How can a helical binder cover a methionine-rich, hydrophobic surface while also accommodating the glutamates and arginines around it? This site on mouse dynein regulatory complex protein 8 poses that problem to a 76-residue minibinder.

Target: MAEERDAEGTEALIAELHKKIKDAFEVFDHESNNTVDVREIGTIIRSLGCCPTEGELHDFIAEIEEEEPTGYIRFEKFIPVMTRALVERRYRPAAEDILLRAFEVLDPAKRGFLTKDELVKYMTEEGEPFSQEEMEEMLSAAIDPESNTINYRDYITMMVVDEN

Starting binder: RRAERRAQRGAQREARAGSMTEREIALALIADQMFALEDRRIVAVLQNPSVTEDERARLREARREGRPEWLPYLNR

The predicted pose of the binder on its target:
């Protein structure tokens, strides 16, 4: 009885994951043929709540590509690998305390915020450049419109919460 | 393409990982989390049933061309 309920609960959880994975994959299946451009795989994985490194992403792609790469990824290759990654909790985003310490490196006075100009400068001049369009989109989530600053504890909460 | 720029940035960081300062490590970590949140927001918009298929097509084209047509949708 308890083992059957656990098995049924597990099957329901896997089915829910498969639906989320399919829904995310379909966003980029422009030809409706169950394939996506390989360059979209990182976006799909991140949309599912993961934060892989580029090396982890490269290894993921190597596992799901055809023996002779075509530039496209088949859903039937993607879904078992993506399901396993989610079940095993691989590629989890950084913990809140780690993110807080990272922002405090950028805010040594520990004010609890960065100005818009500071974040833009740091992410485009000191880090690896974002495009202006990318920054505008990201700032729309980050900015507190009343203060025109980034309260980074609030921003971190958005980063680590699964919004599905 | 955004994905190609992200991949290039990641590859450059991995090549430099043994020489990164604490500040560079913090910036890379924050950037990765900013990208993850952005990708969640983008996909949520394209999955939203209130967004029409014509709007989805415009947004996909705008994303490809780097136009700021996404902003009204990202705040929903």
């Amino acid at each position: 009885m308890a083992e059957e309920r656990d098995a049924e609960g597990t099957e329901a959880l896997i089915a829910e994951l498969h639906k989320k994975i399919k829904d995310a994959f379909e966003v980029f299946d422009h030809e409706s043929n169950n394939t996506v451009d390989v360059r979209e795989i990182g976006t799909i994985i991140r949309s599912l709540g993961c934060c892989p490194t580029e090396g982890e992403l490269h290894d993921f792609i190597a596992e799901i590509e055809e023996e002779e790469p075509t530039g496209y990824i088949r859903f039937e290759k993607f879904i078992p690998v993506m399901t396993r990654a989610l079940v095993e909790r691989r590629y989890r985003p950084a913990a809140e305390d780690i993110l807080l310490r990272a922002f405090e490196v950028l805010d040594p006075a520990k004010r609890g915020f960065l100005t818009k100009d500071e974040l833009v400068k740091y992410m485009t001049e000191e880090g690896e450049p974002f495009s202006q369009e990318e920054m505008e989109e990201m700032l729309s989530a980050a900015i507190d419109p009343e203060s025109n600053t980034i309260n980074y504890r609030d921003y971190i909460t958005m980063m680590v919460v699964d919004e599905n | 393409r955004r994905a190609e720029r992200r991949a290039q940035r990641g590859a450059q960081r991995e090549a430099r990982a043994g020489s990164m300062t604490e500040r560079e490590i913090a910036l890379a970590l924050i950037a990765d989390q900013m990208f993850a949140l952005e990708d969640r927001r983008i996909v949520a918009v394209l999955q939203n049933p209130s967004v029409t298929e014509d709007e989805r097509a415009r947004l996909r084209e705008a994303r490809r061309e780097g136009r700021p047509e996404w902003l009204p949708y990202l705040n929903r």

Every structure and outcome here is a prediction, with no binding measurement behind it. Each step mutates the parent, the best binder so far, and is compared with it.

Step 1. Binder A3 rests against target R39, while G10 grazes target E54 and E128. What does A3Q+G10Y do?

Prediction: Affinity is about the same, and the parent stays. Y10 meets target E54, but Q3 only brushes target R39 and binder R5 loses a salt bridge, so the changes may offset.

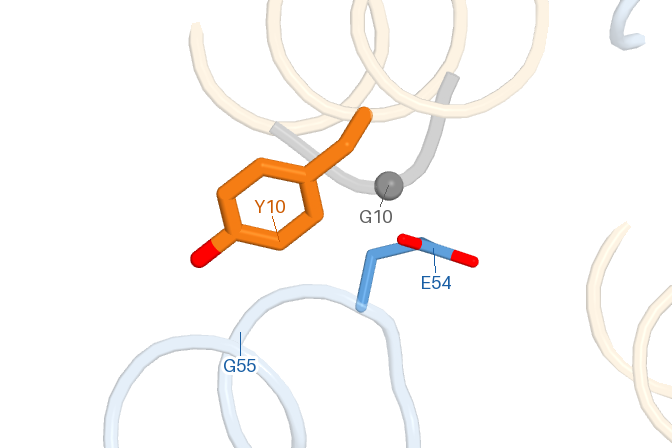
G10Y near target E54 and G55, with the old side chain gray, the new one orange and target residues blue. Each close-up shows one of several predicted models, with close polar atoms joined by dashes; the description keeps to bonds found in a majority of the models.

Step 2. Binder M34 nestles among target M123, F130, M135, M138 and Y155, and E38 faces the like charge of target E137. How does M34V+E38K fare?

Prediction: The effect is neutral, so neither mutation is kept. K38 forms a salt bridge with target E137, but V34 reaches only target F130 and M138. Lost packing may cancel the better charge match.

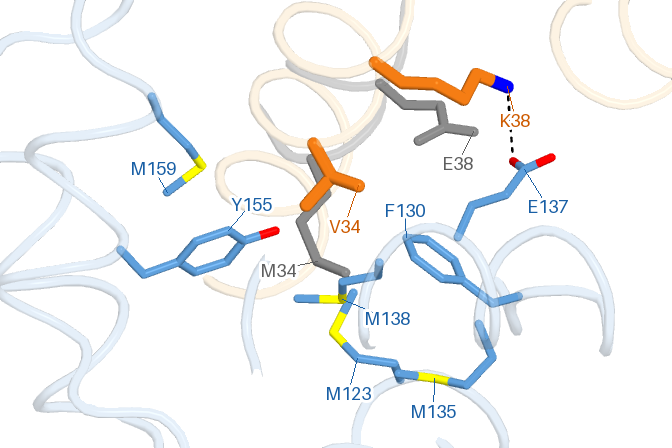
M34V+E38K beside target F130, E137 and M138.

Step 3. Binder Q33 touches target P93, L99 and M159, while R41 hydrogen-bonds to target S140 and the E137 backbone. What follows from Q33H+R41K?

Prediction: Stability changes little, and the parent stands. H33 adds target C51 and a hydrogen bond to the target A94 backbone, perhaps compensating for the bonds K41 fails to make.

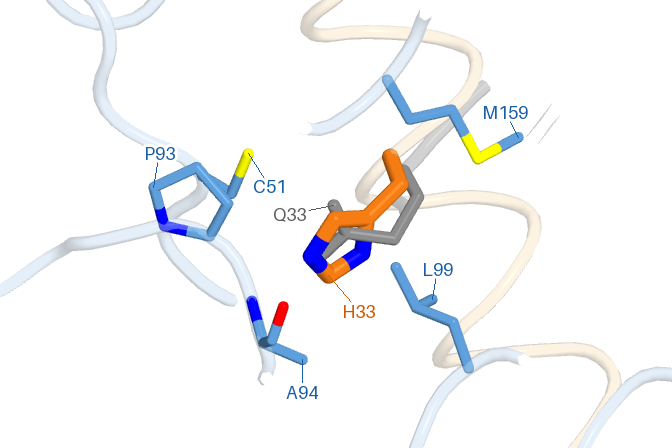
Q33H among target C51, P93, A94, L99 and M159.

Step 4. Binder A36 lies against target R46. Does A36V matter?

Prediction: It is an equivalent predicted binder and is set aside. Valine also reaches target C51, suggesting room for extra bulk but little reward.

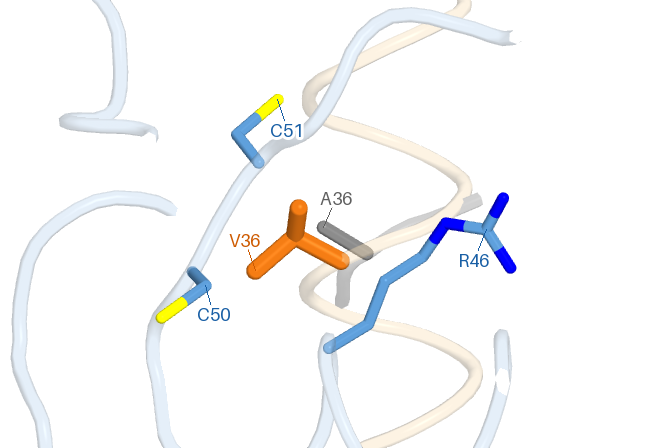
A36V beside target R46 and C51.

Step 5. Binder R2 pairs with target E133 and E137, and I30 sits among target A102, F103, L106 and M123. What about R2E+I30E?

Prediction: The pair is expected to reduce affinity and is dropped. E2 trades salt bridges for a like-charge approach to target E137. E30 bonds to the target F103 backbone but brings a carboxylate into nonpolar surroundings. Either could be responsible.

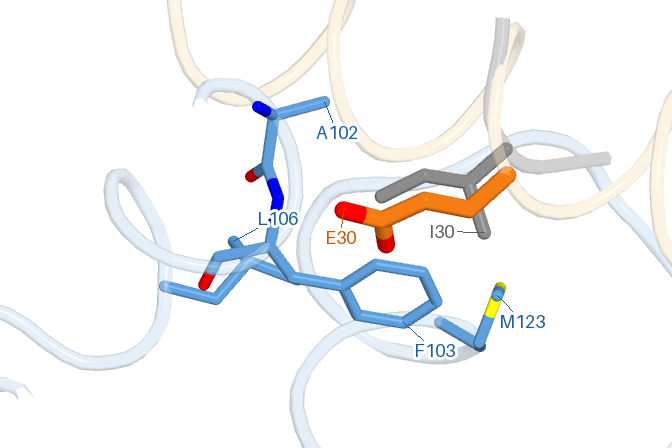
I30E among target A102, F103, L106 and M123.

Step 6. The ring of binder F35 meets target F130 and M138. What happens with F35D?

Prediction: Expected affinity hardly moves, and the parent remains. Aspartate retains contact with target F130, so the ring appears dispensable.

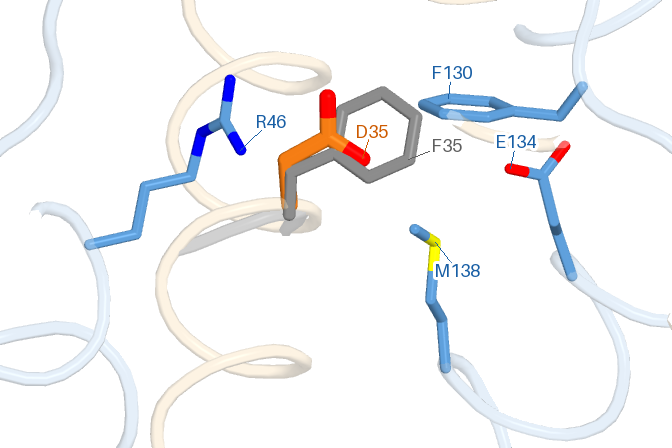
F35D near target F130, E134 and M138.

Step 7. Binder E22, early in helix 2, leans on target V105. What does shortening it through E22D do?

Prediction: The effect is negligible, and E22 stays. D22 scarcely reaches target V105, suggesting that this contact contributes little.

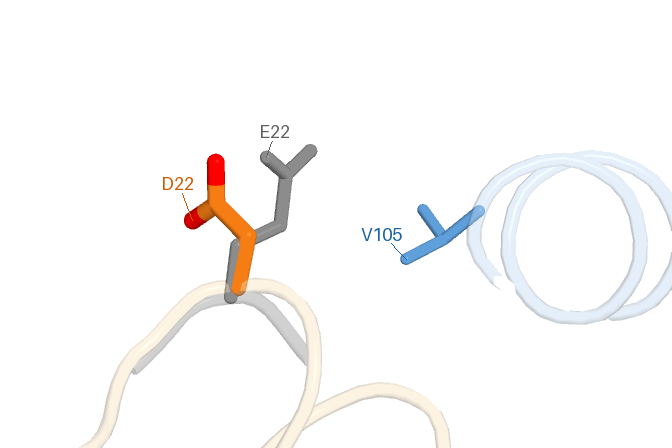
E22D beside target V105.

Step 8. Binder E38 lies against target E137 and M138, and L74, in helix 4, also touches target E137. How does E38Q+L74A compare?

Prediction: This is a better predicted binder and becomes the parent. Q38 stays against target E137, while A74 has no lasting contact. Relief of charge repulsion is plausible, though neither mutation is isolated. E38K also removed the acid without a net gain, but it came with M34V.

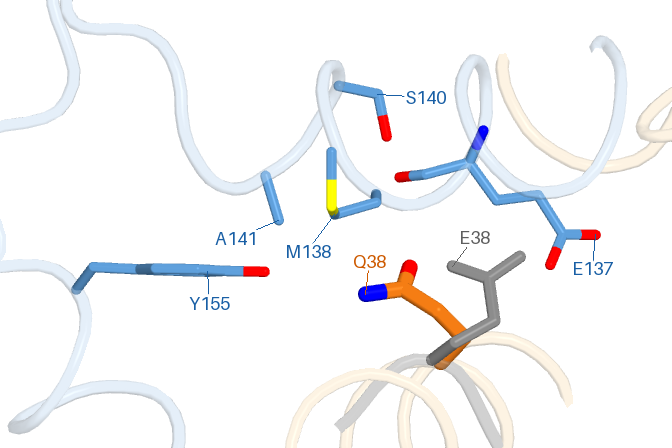
E38Q near target E137, M138 and S140.

Step 9. Binder L46 touches target V27 and F28, and Q47 hydrogen-bonds to the target D23 backbone. What comes of L46P+Q47M?

Prediction: The pair is predicted to destabilize the complex greatly and is rejected. P46 loses target F28, M47 loses the hydrogen bond, and binder R60 lets go of target V27 and F28. Proline, lacking a backbone NH, may also distort helix 2, though its share is unresolved.

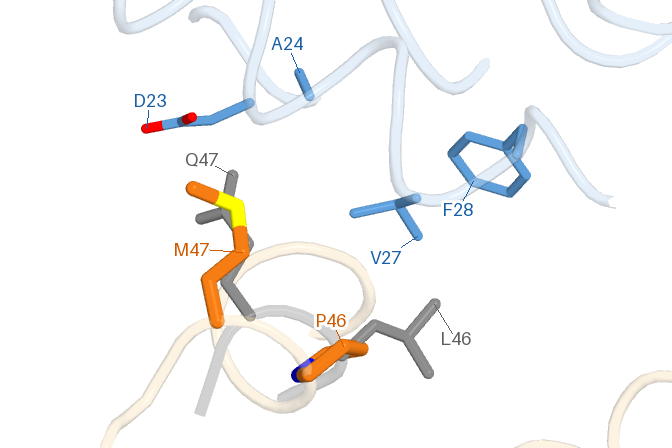
L46P+Q47M beside target D23, V27 and F28.

Step 10. In this parent, binder R63 of helix 3 forms a salt bridge with target E137. What is the effect of R63Y?

Prediction: The predicted effect is positive, and R63Y is carried forward. Y63 only skims target T43, so its own contacts do not explain the gain. Shifts elsewhere may contribute, including a hydrogen bond from binder R9 to the target E128 backbone.

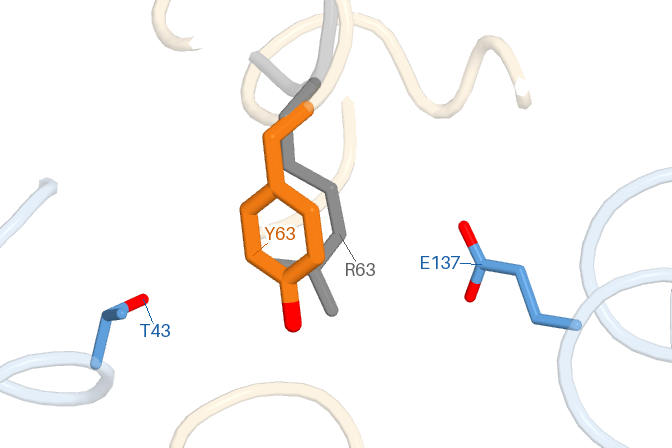
R63Y with target T43 and E137.

Step 11. Binder R9, in helix 1, bonds to the backbone of target E128 and P129 and pairs with target E134. How does R9Y fare?

Prediction: It is a poorer predicted binder, so R9 stays. Tyrosine lies along the target loop and keeps the E128 bond, but loses the P129 bond and the salt bridge. Arginine's charge and multiple donors probably suit this acidic patch better.

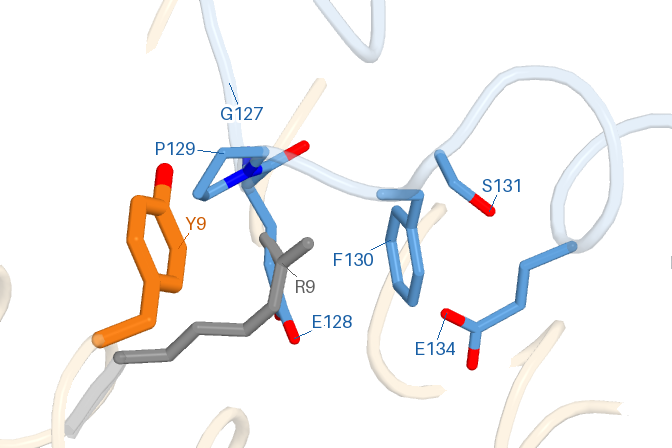
R9Y near target E128, P129 and E134.

Step 12. Binder Q38 contacts target E137, while I42 brushes target T43. What does Q38H+I42A do?

Prediction: Affinity is expected to fall, and the parent is retained. H38 touches target E137 and M138, whereas A42 loses steady contact. A poorly fitting ring or lost support from isoleucine is possible, but the contacts do not settle it.

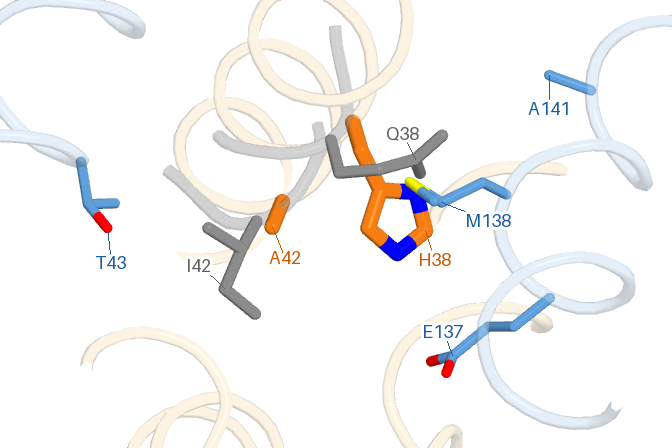
Q38H+I42A near target T43, E137 and M138.

Step 13. Binder L27 rests on target L106, Y122 and E126, and D32 grazes target C51. What about L27I+D32A?

Prediction: The predicted effect is negative, and both are discarded. I27 exchanges target Y122 for M123, while A32 remains marginal. Isoleucine's branching near the backbone may fit this helix less well, although D32A could contribute.

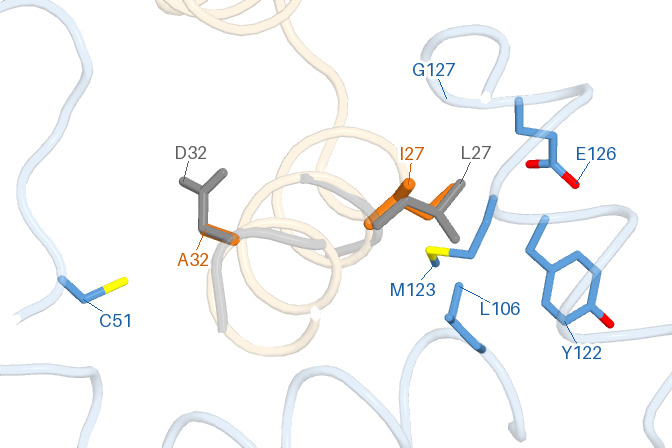
L27I+D32A with target C51, L106, Y122 and M123.

Step 14. Binder R1 lies near the like charge of target R39, and M34 now touches target F130 and M138. How does R1D+M34A compare?

Prediction: The pair is expected to enhance affinity and joins the parent. D1 forms a salt bridge with target R39, while A34 keeps only target M138. Turning repulsion into attraction is a likely benefit, but the two contributions cannot be separated.

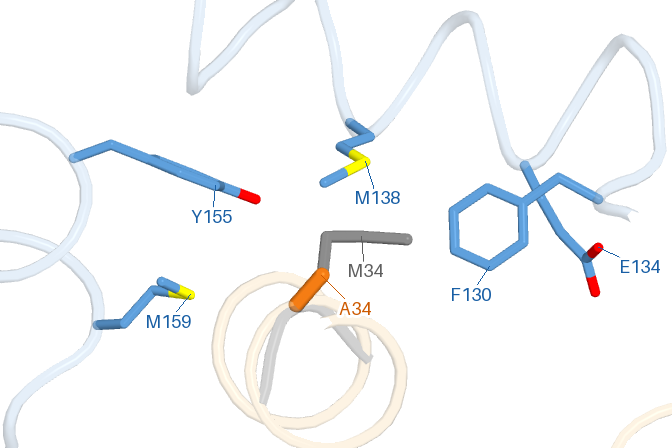
M34A near target F130 and M138.

Step 15. Binder Q12 has no steady partner, and Q33 touches target A94, L99 and M159. What follows from Q12R+Q33H?

Prediction: Modelled stability is much the same, so the parent holds. H33 again broadens its contacts. R12 pairs with target E128 as binder R13 releases it, apparently just swapping one salt bridge for another.

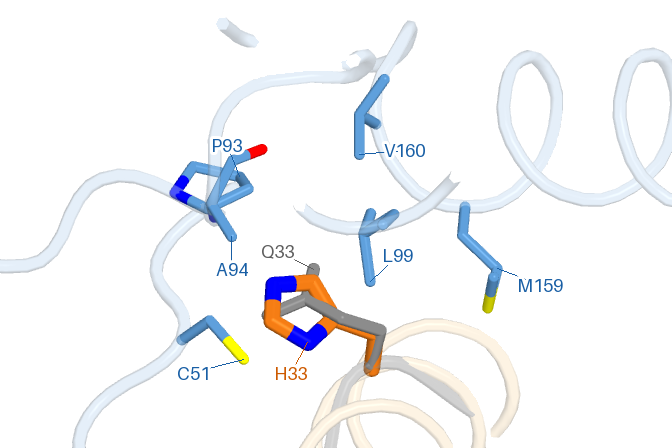
Q33H among target C51, P93, A94 and M159.

Step 16. Binder R6 sits near the positive target R46, and I30 contacts target A102 and F103. What happens with R6W+I30W?

Prediction: The mutations are predicted to destabilize the complex and are not kept. W6 makes only glancing contact. W30 reaches target L119, M123, M135, M138 and L139 and hydrogen-bonds to target Y155. Its bulk may shift the binder, since R9 and R13 of the binder lose interactions with target E128, but R6W could also cause that.

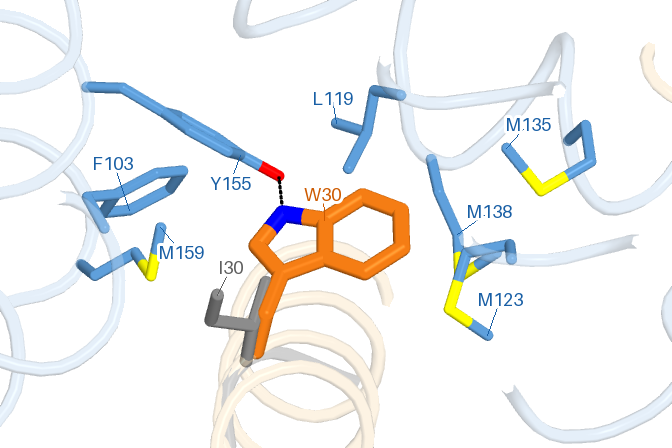
I30W among target F103, L119, M123, M138 and Y155.

Step 17. Binder E22 touches target V105, and Q33 meets target A94, L99 and M159. What does E22P+Q33G do?

Prediction: Expected affinity is essentially unchanged, as is the parent. P22 just brushes target V105, and G33 target M159, so neither original side chain seems essential. Proline is probably tolerated because it sits at the start of the helix.

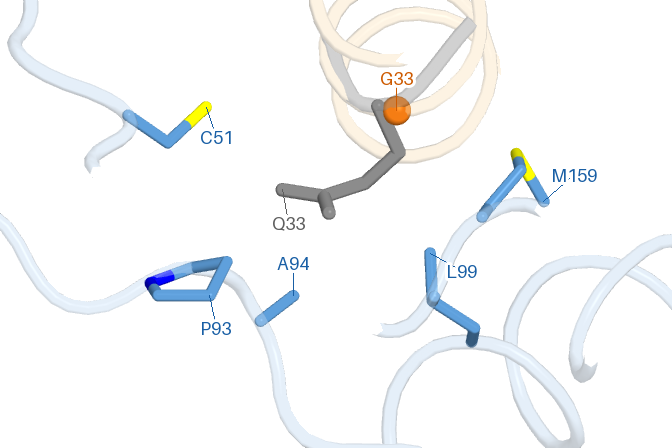
Q33G near target A94, L99 and M159.

The best design carries R1D+M34A+E38Q+R63Y+L74A and is a far better predicted binder than the start, with a confidently modelled interface.

Final binder: DRAERRAQRGAQREARAGSMTEREIALALIADQAFALQDRRIVAVLQNPSVTEDERARLREAYREGRPEWLPYANR

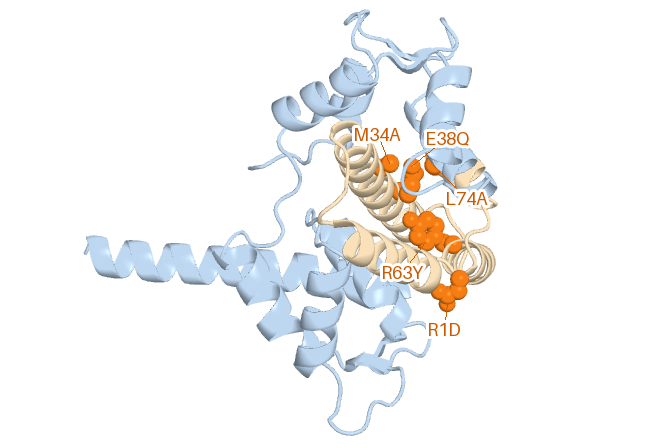
The final complex, with the target pale blue, the binder pale orange and side chains that differ from the start as orange spheres.

The predictions favor an intact binder helix 2 with moderately sized hydrophobic side chains: L27 against target L106 and Y122, I30 against target A102 and F103, and L46 against target V27 and F28, with binder Q47 hydrogen-bonding nearby. Around this core, they favor matched charges: binder R9 by target E128 and E134, an acid at binder position 1 facing target R39, and neutral Q38 beside target E137. Tyrosine is preferred to arginine at binder position 63, for unclear reasons, while positions 22 and 33 to 36 tolerate the changes tried.

The predictions disfavor replacing binder R9 with tyrosine. With the caution that these mutations came in pairs, they also argue against glutamate or tryptophan at binder position 30, isoleucine at 27, histidine at 38 and, above all, proline at 46.